# Side-chain swaps in a nanobody against a Bacteroides PglD N-terminal domain-containing protein

The target is a PglD N-terminal domain-containing protein from Bacteroides. Its modelled binding site consists mostly of loops, with small contributions from strands and a helix.

Target sequence: MYQRSRKSMGEAKTALIGSGDFAEQVADLGRESEIEVVGMFDGNRPKGSLVAGIPVLGNDDDVEPMFKDGVFDAIFICIGYARFDLKQKLYERFVGKVPMATIIHPTAVINPSARIGQNVLISECAIISKDCIIEDNVSIMPAALLSHEAHIGKHCFIAGRTAMAGKVTIGERSFIGLNSSIRDHVTIGHDATVGMGSVVTKDVADFDTVFGNPAKSRNKTRNDMNNNVLNNLTLGG

Starting nanobody (VHH, 115 residues): QLQLVESGGGLVQAGGSMRLSCAASRNVAFFYSGWHRQAPGKQRELVAKILPRIKDYADSVKGRFTISRDNTKNTVYLQMNSLKVEDTAVYYCAAAESHFSDDYWGQGTQVTVSS

A model of the two together, with the target as the first chain:
């Protein structure tokens, strides 16, 4: 039980959905963001066990009953880029039924004109510029730069140090790899993958994987959308 | 399911100060919360909004008004300083789960600034 200086016992209480490495990162960021994480939900761990000092409260079926019992005030879905299908399914299960937190690190710089959804993570030193739109369930990792009028569709994962120029649009469930650069006015489709370190100078089709400088399509026609195994090759970002 | 109740309005002289309160029926720490106002014969306008770690203000009130939140009391405040006659309006509290959700509204509280 961690007992160092709690800022407020009456602050909004958040429960995490998931207890893996990403959930631990979110919990750590939450402490710096004045968010009280009171528990985690994960059916693959024993109820009552501790993950980074945080108790596992149960599985996904326990979320709504425990919300109604006042155990927490909001959830945060901690599913990263390895399982976009699960990330979306959990969001769809709970949206409109349980409030979802948006967690923003104190060092992030966010233009007041930005429109930000629920279940959004904005990590350390990220920059969100004028008139950006960040839809629900988007994770923006440390030091990402979103220039003016960027539009990030639902369930996207924007890895660290991504730099996008103005008016970039990214479709739902897309992964933007670590340290990528994206030219202005580029449209990246849904379920797309940009490999780490890529320089994207042209639009990226739905379901495509691109890599390199300049970024080029890889293997999309050989690996139909039923198995997006190549999407996982870029997770090292 | 979210109820909002404004209080703290009334009569104040120009140059004076007033604090409005918006009591929420549940925790709104993760909500878009804000204050709007409607002067006689005018359309309702946004005055101030507060999101997690973001505050924004209408140009006409910048430097004079401050929005804040006390999550232990489920209350959103509007501190109004250096009040002007043109600040006279009914002030409404609003909150929503996100920028893309419908607002919940309070009943309004009258603020009258006399010269």
């Amino acid at each position: 039980m961690y007992q160092r200086s709690r800022k407020s016992m009456g602050e909004a209480k958040t429960a995490l959905i998931g207890s893996g490495d990403f959930a631990e990162q979110v919990a750590d960021l939450g402490r710096e963001s004045e968010i009280e994480v009171v528990g985690m939900f994960d059916g693959n761990r024993p109820k009552g066990s501790l993950v980074a000092g945080i108790p596992v409260l149960g599985n996904d079926d326990d979320v709504e009953p425990m919300f109604k019992d006042g155990v927490f005030d909001a959830i945060f879905i901690c599913i990263g880029y390895a399982r976009f299908d699960l990330k979306q399914k959990l969001y769809e299960r709970f949206v409109g039924k349980v409030p979802m937190a948006t967690i923003i690190h104190p060092t992030a710089v966010i233009n007041p004109s930005a429109r930000i959804g629920q279940n959004v993570l904005i990590s350390e030193c990220a920059i969100i510029s004028k008139d950006c739109i960040i839809e629900d369930n988007v994770s923006i990792m440390p030091a990402a730069l979103l220039s003016h009028e960027a539009h990030i569709g639902k369930h996207c994962f924007i890895a660290g140090r991504t730099a996008m120029a103005g008016k970039v649009t990214i479709g739902e469930r897309s992964f933007i790899g670590l340290n990528s650069s994206i030219r202005d006015h580029v449209t990246i489709g849904h379920d797309a993958t940009v490999g780490m370190g890529s320089v994207v100078t042209k639009d990226v089709a739905d379901f495509d994987t691109v890599f390199g400088n300049p970024a080029k399509s890889r293997n999309k026609t050989r690996n139909d959308m039923n198995n997006n195994v190549l999407n996982n090759l870029t997770l090292g970002g | 399911q979210l109820q909002l109740v404004e209080s703290g309005g009334g009569l104040v002289q120009a140059g004076g100060s007033m604090r409005l309160s918006c009591a929420a029926s549940r925790n709104v720490a993760f909500f878009y919360s804000g204050w709007h106002r409607q002067a006689p014969g005018k359309q309702r306008e946004l005055v101030a909004k507060i999101l997690p770690r973001i505050k924004d203000y209408a140009d006409s009130v910048k430097g004079r008004f401050t929005i804040s939140r006390d999550n232990t009391k489920n209350t959103v405040y509007l501190q109004m300083n250096s009040l002007k006659v043109e600040d006279t309006a009914v002030y409404y509290c609003a909150a929503a789960e996100s920028h893309f959700s419908d607002d919940y509204w309070g009943q309004g509280t009258q603020v009258t600034v006399s010269s």

Numbering runs sequentially along each chain rather than following an antibody scheme, and residues belong to the nanobody unless marked as the target's. All structures and binding effects are computed estimates that would need confirming by experiment.

## P52H

Versus the starting design, this CDR2 mutant is predicted to be the stronger binder. P52 only grazes target T102 and I104, whereas H52 rests against the isoleucine and hydrogen-bonds to the threonine's backbone. Neighbouring R53 also gains a bond to the backbone of target H105. Histidine can donate hydrogen bonds, unlike proline, which probably suits this exposed loop. The swap is carried forward.

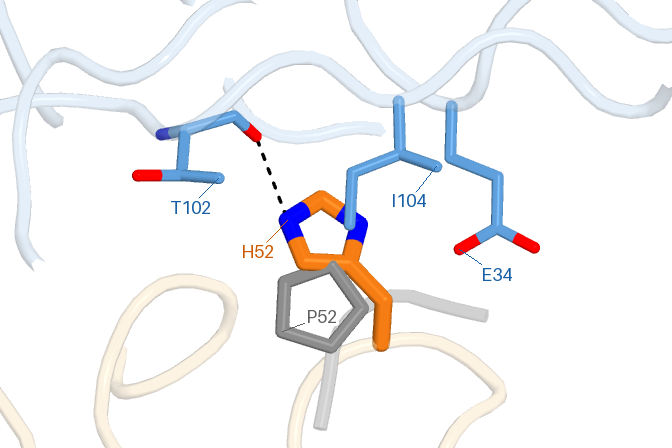
P52H beside target E34, T102 and I104, with the old side chain gray, the new one orange and target residues blue. Only one of the repeated predictions is pictured each time, with dashes for its possible hydrogen bonds; the text follows the consensus of the predictions, so the two can differ.

## N27Y/F30Y/I54K

In silico, affinity falls steeply relative to the best design so far. Before the swaps, CDR1 residue N27 touches target D73, F30 lies on a nonpolar patch including target A12, I35 and A101, and CDR2 residue I54 meets target I110 and P112. The mutant cannot be placed reliably on the target, so contacts cannot explain the loss.

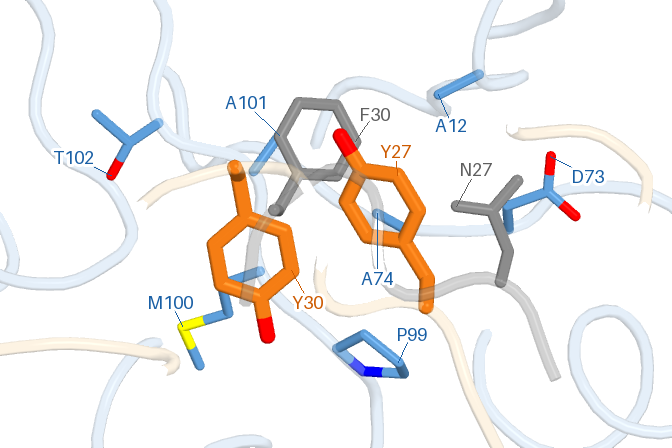
N27Y and F30Y near target A12, D73, A74 and A101.

## H99W

Relative to the best design so far, this CDR3 swap is predicted to favor complex formation. Both side chains lean on target R115, but W99 adds a backbone-to-backbone hydrogen bond with target I116. Framework N71 also gains a bond to the backbone of target G10. The broader ring may settle along the arginine and align the main chains. W99 is kept.

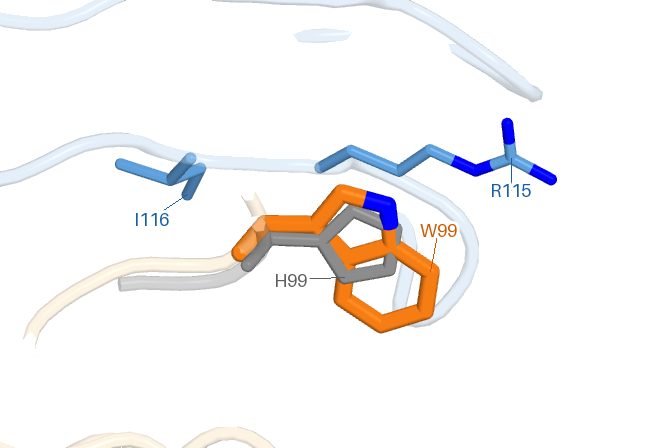
H99W with target R115 and I116.

## W99Q

Versus the best design so far, this mutant is expected to bind far more weakly. Q99 still reaches target R115, but the backbone bond to target I116 disappears, as does the link from N71 to target G10. A flexible polar chain apparently cannot position the loop as tryptophan does.

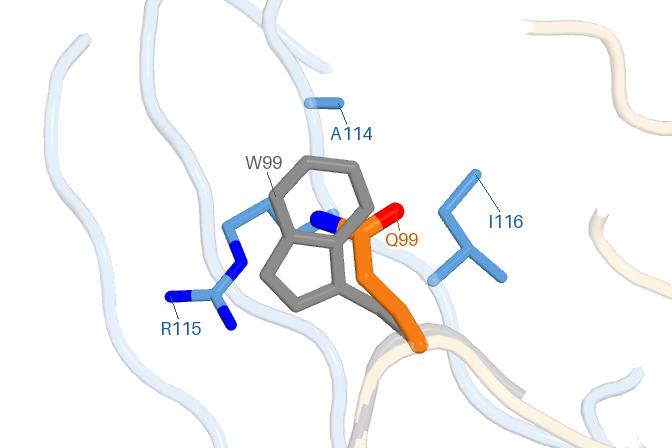
W99Q with target A114, R115 and I116.

## S98N

Computed affinity drops far below that of the best design so far. In CDR3, S98 fits against target G117 and Q118, whereas N98 hydrogen-bonds to target D136. Meanwhile, W99 loses its backbone bond and F100 leaves target R115 and G117. The larger side chain seems to displace its neighbours, outweighing the new bond.

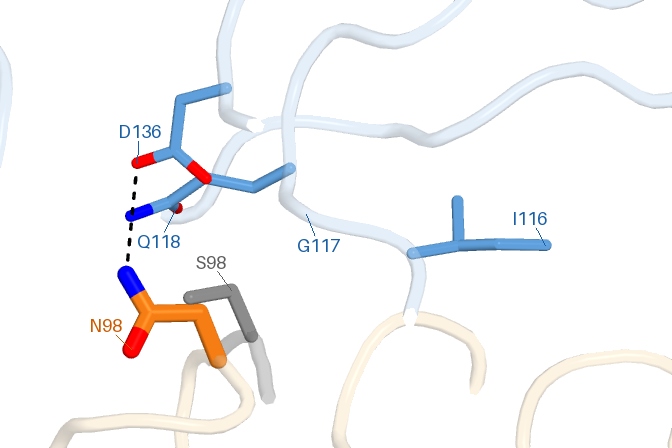
S98N among target G117, Q118 and D136.

## F31P/R53Y/D56H

Relative to the best design so far, these swaps are predicted to strongly disfavor the complex. Beforehand, CDR1 residue F31 touches target P99, while in CDR2, R53 bonds to the backbone of target H105 and A108 and D56 meets target P112. No dependable bound arrangement emerges for the mutant, and no single swap can be blamed.

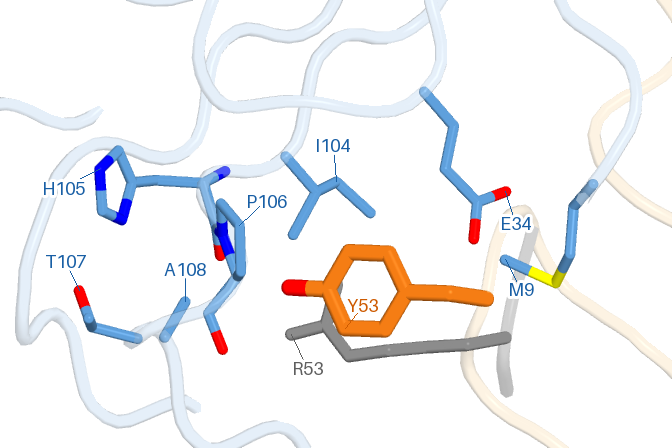
R53Y near target H105, P106 and A108.

## F100L

Versus the best design so far, this CDR3 mutant is modelled as a much weaker binder. F100 spans target R115, G117 and I133 to E135, whereas L100 holds no lasting contact. The W99 backbone bond goes too. Leucine is also hydrophobic, so the ring's reach and flat shape probably matter for bridging these loops.

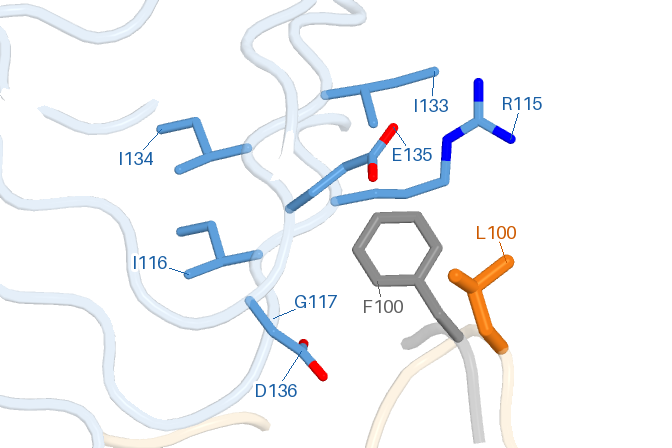
F100L with target R115, G117 and I133 to E135.

## R53I/D56V/S101A

In silico, affinity declines sharply from the best design so far. I53 stays against target P106 but loses arginine's bonds to the backbone of target H105 and A108. V56 preserves contact with target P112, and A101 in CDR3 gives up a faint touch on target Q118. The lost hydrogen bonds are a plausible cause, though R53I is not tested alone.

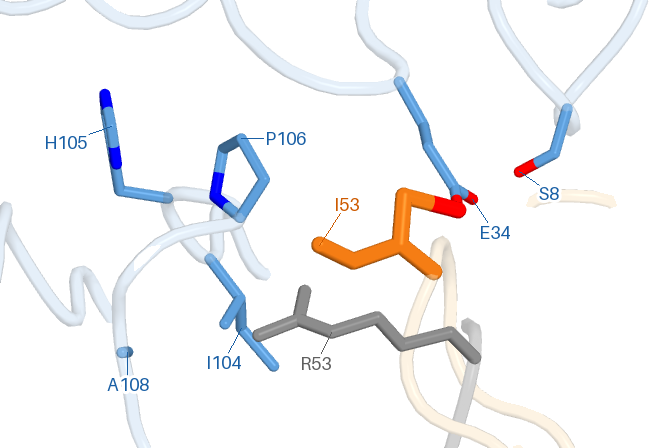
R53I beside target H105, P106 and A108.

## H52P/K55T/F100L

Relative to the best design so far, this combination is expected to hinder complex formation severely. P52 forfeits the bond to target T102, and L100 again disengages. In CDR2, T55 merely brushes target P112, as lysine does. The result agrees with the single-swap comparisons at positions 52 and 100.

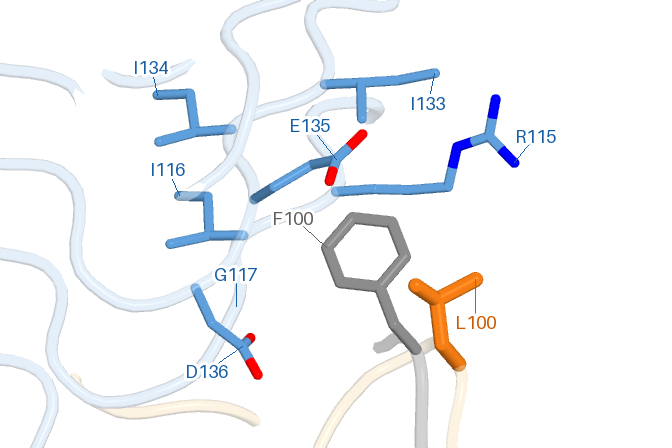
F100L between target R115 to G117 and I133 to D136.

## L51F

Versus the best design so far, this CDR2 mutant is predicted to bind more strongly. L51 reaches target I116, and F51 extends that contact to target T102 and I104, likely covering the largely nonpolar surface more fully. CDR1 contacts shift as well: R26 meets target F67 and N27 bonds to the backbone of target G10 in place of N71, while F30 leaves target I35. F51 is carried forward.

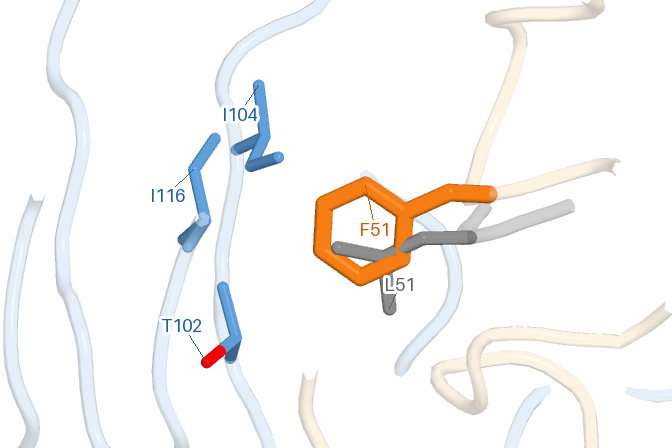
L51F with target T102, I104 and I116.

## N27H/K49V/W99Y

Computed affinity declines relative to the best design so far. H27 remains against target A12 and D73 but lacks the bond to target G10. In CDR2, V49 cannot replace lysine's bond to the backbone of target P112. Y99 preserves tryptophan's contacts, which tentatively points to the other swaps.

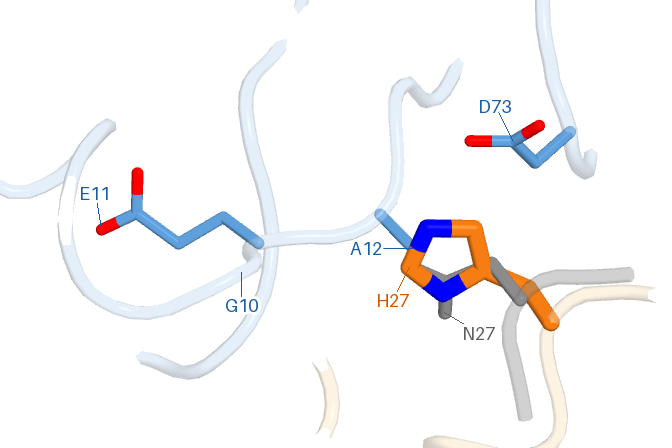
N27H near target G10, A12 and D73.

## S98I

Relative to the best design so far, this swap is predicted to disfavor binding heavily. I98 only skims target Q118 and D136, losing serine's close fit at target G117, and several CDR1 contacts lapse. Since polar asparagine and nonpolar isoleucine both fare poorly, size is the likely constraint.

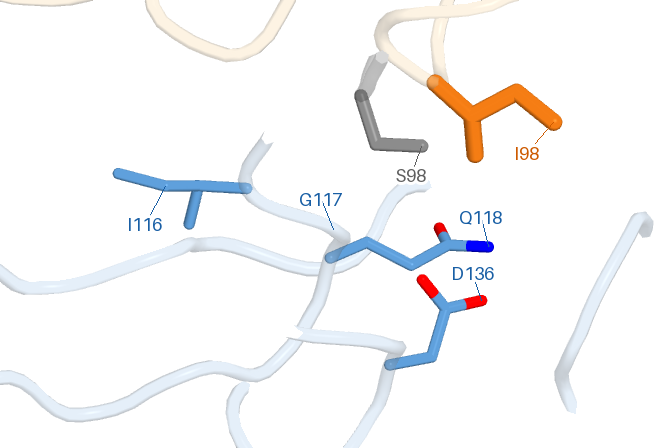
S98I among target G117, Q118 and D136.

## R26M

Versus the best design so far, this CDR1 mutant is expected to be the weaker binder. R26 lies against target F67, which M26 scarcely reaches, and N27 loses its bond to target G10. Arginine's flat, charged tip may suit the aromatic ring better than methionine does.

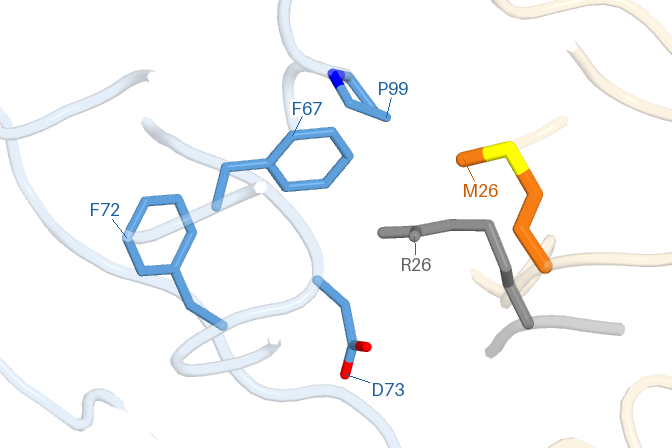
R26M near target F67 and P99.

## F30T/I54V/D103P

In silico, affinity improves over the best design so far. T30 retains only target A101 from phenylalanine's broad patch, and V54 still meets target I110 and P112. Position 103 in CDR3 has no persistent contact before or after, and framework R69 loses a salt bridge to target E34. These contacts do not explain the gain. All three swaps are kept, with none individually credited.

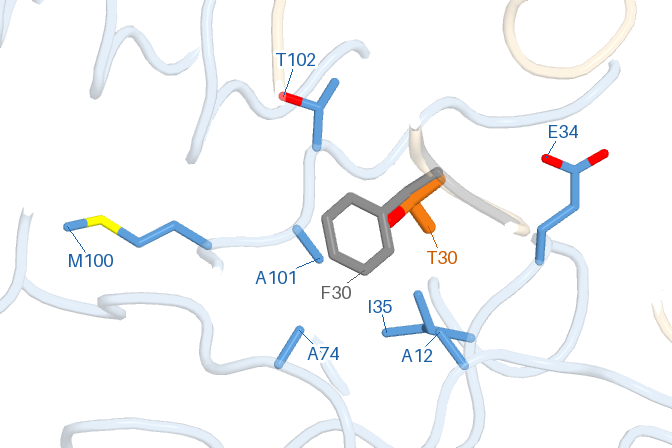
F30T with target A12, A74, M100 and A101.

## W99Y

Relative to the best design so far, this swap is predicted to leave complex formation about unchanged. Y99 keeps both the contact with target R115 and the backbone bond to target I116, although K49 loses its bond to target P112. Either large aromatic side chain appears to serve, and W99 stays.

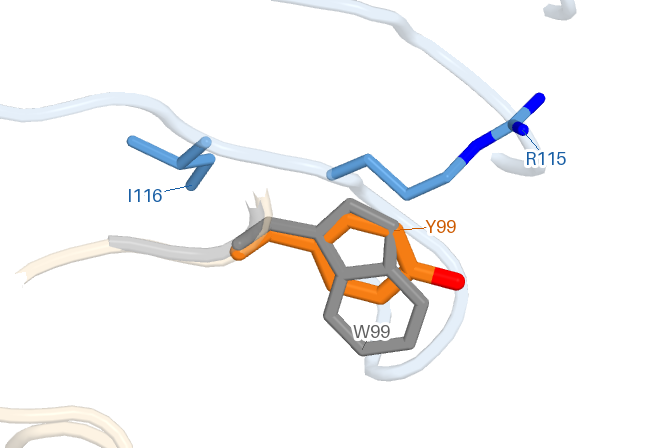
W99Y with target R115 and I116.

## F100T

Versus the best design so far, this mutant is modelled as a far weaker binder. T100 loses the ring's contacts with target R115 to G117 and I133. W99 picks up contacts with target I116 and I133 but surrenders its backbone bond. As with leucine, a smaller side chain seems unable to anchor CDR3.

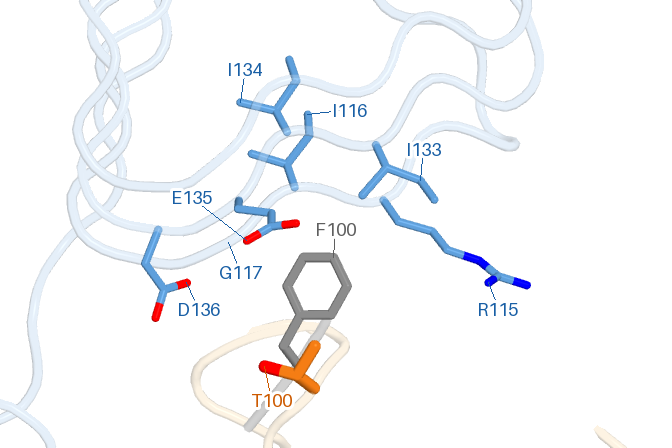
F100T beside target R115 to G117 and I133.

## F31W/W99L/S101D

Computed affinity falls far below that of the best design so far. W31 loses a marginal contact with target P99, while D101 gains a hydrogen bond to target Q118. L99 touches target R115 without the backbone bond to target I116. The resemblance to W99Q suggests that position 99 contributes, although its effect is not isolated.

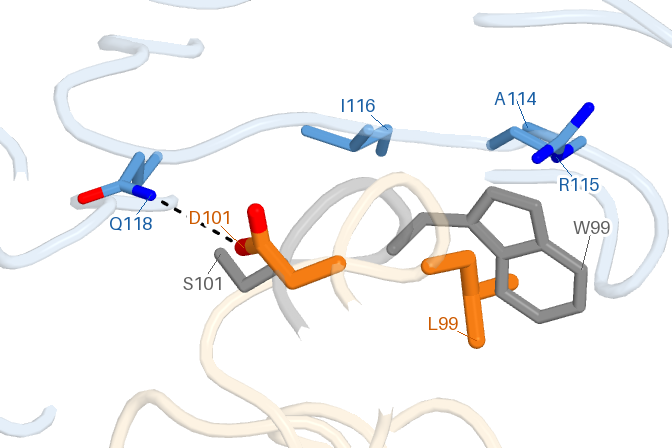
W99L and S101D near target R115, I116 and Q118.

## F30T/L51F/P52H/I54V/H99W/D103P

The best design overall carries these six swaps and is predicted to bind far more strongly than the starting design.

Final sequence: QLQLVESGGGLVQAGGSMRLSCAASRNVATFYSGWHRQAPGKQRELVAKIFHRVKDYADSVKGRFTISRDNTKNTVYLQMNSLKVEDTAVYYCAAAESWFSDPYWGQGTQVTVSS

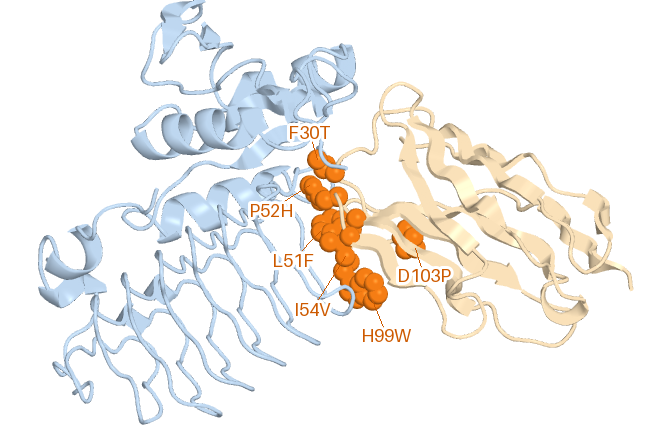
The whole final complex, with the target pale blue, the nanobody pale orange and side chains that differ from the start as orange spheres.

The predictions favor a binder that lays rings against this target's loops and hydrogen-bonds to their exposed backbone. In CDR3, that means a small serine at 98, tryptophan or tyrosine at 99 beside target R115, and phenylalanine at 100 bridging target G117 and I133. In CDR2, it means phenylalanine at 51 and histidine at 52 over target T102 and I104. In CDR1, arginine is preferred to methionine at 26, next to target F67. Support for N27, R53 and the T30/V54/P103 set comes only from combined swaps.

The predictions argue against enlarging position 98, placing histidine, glutamine or probably leucine at 99, removing the ring at 100, or putting proline at 52.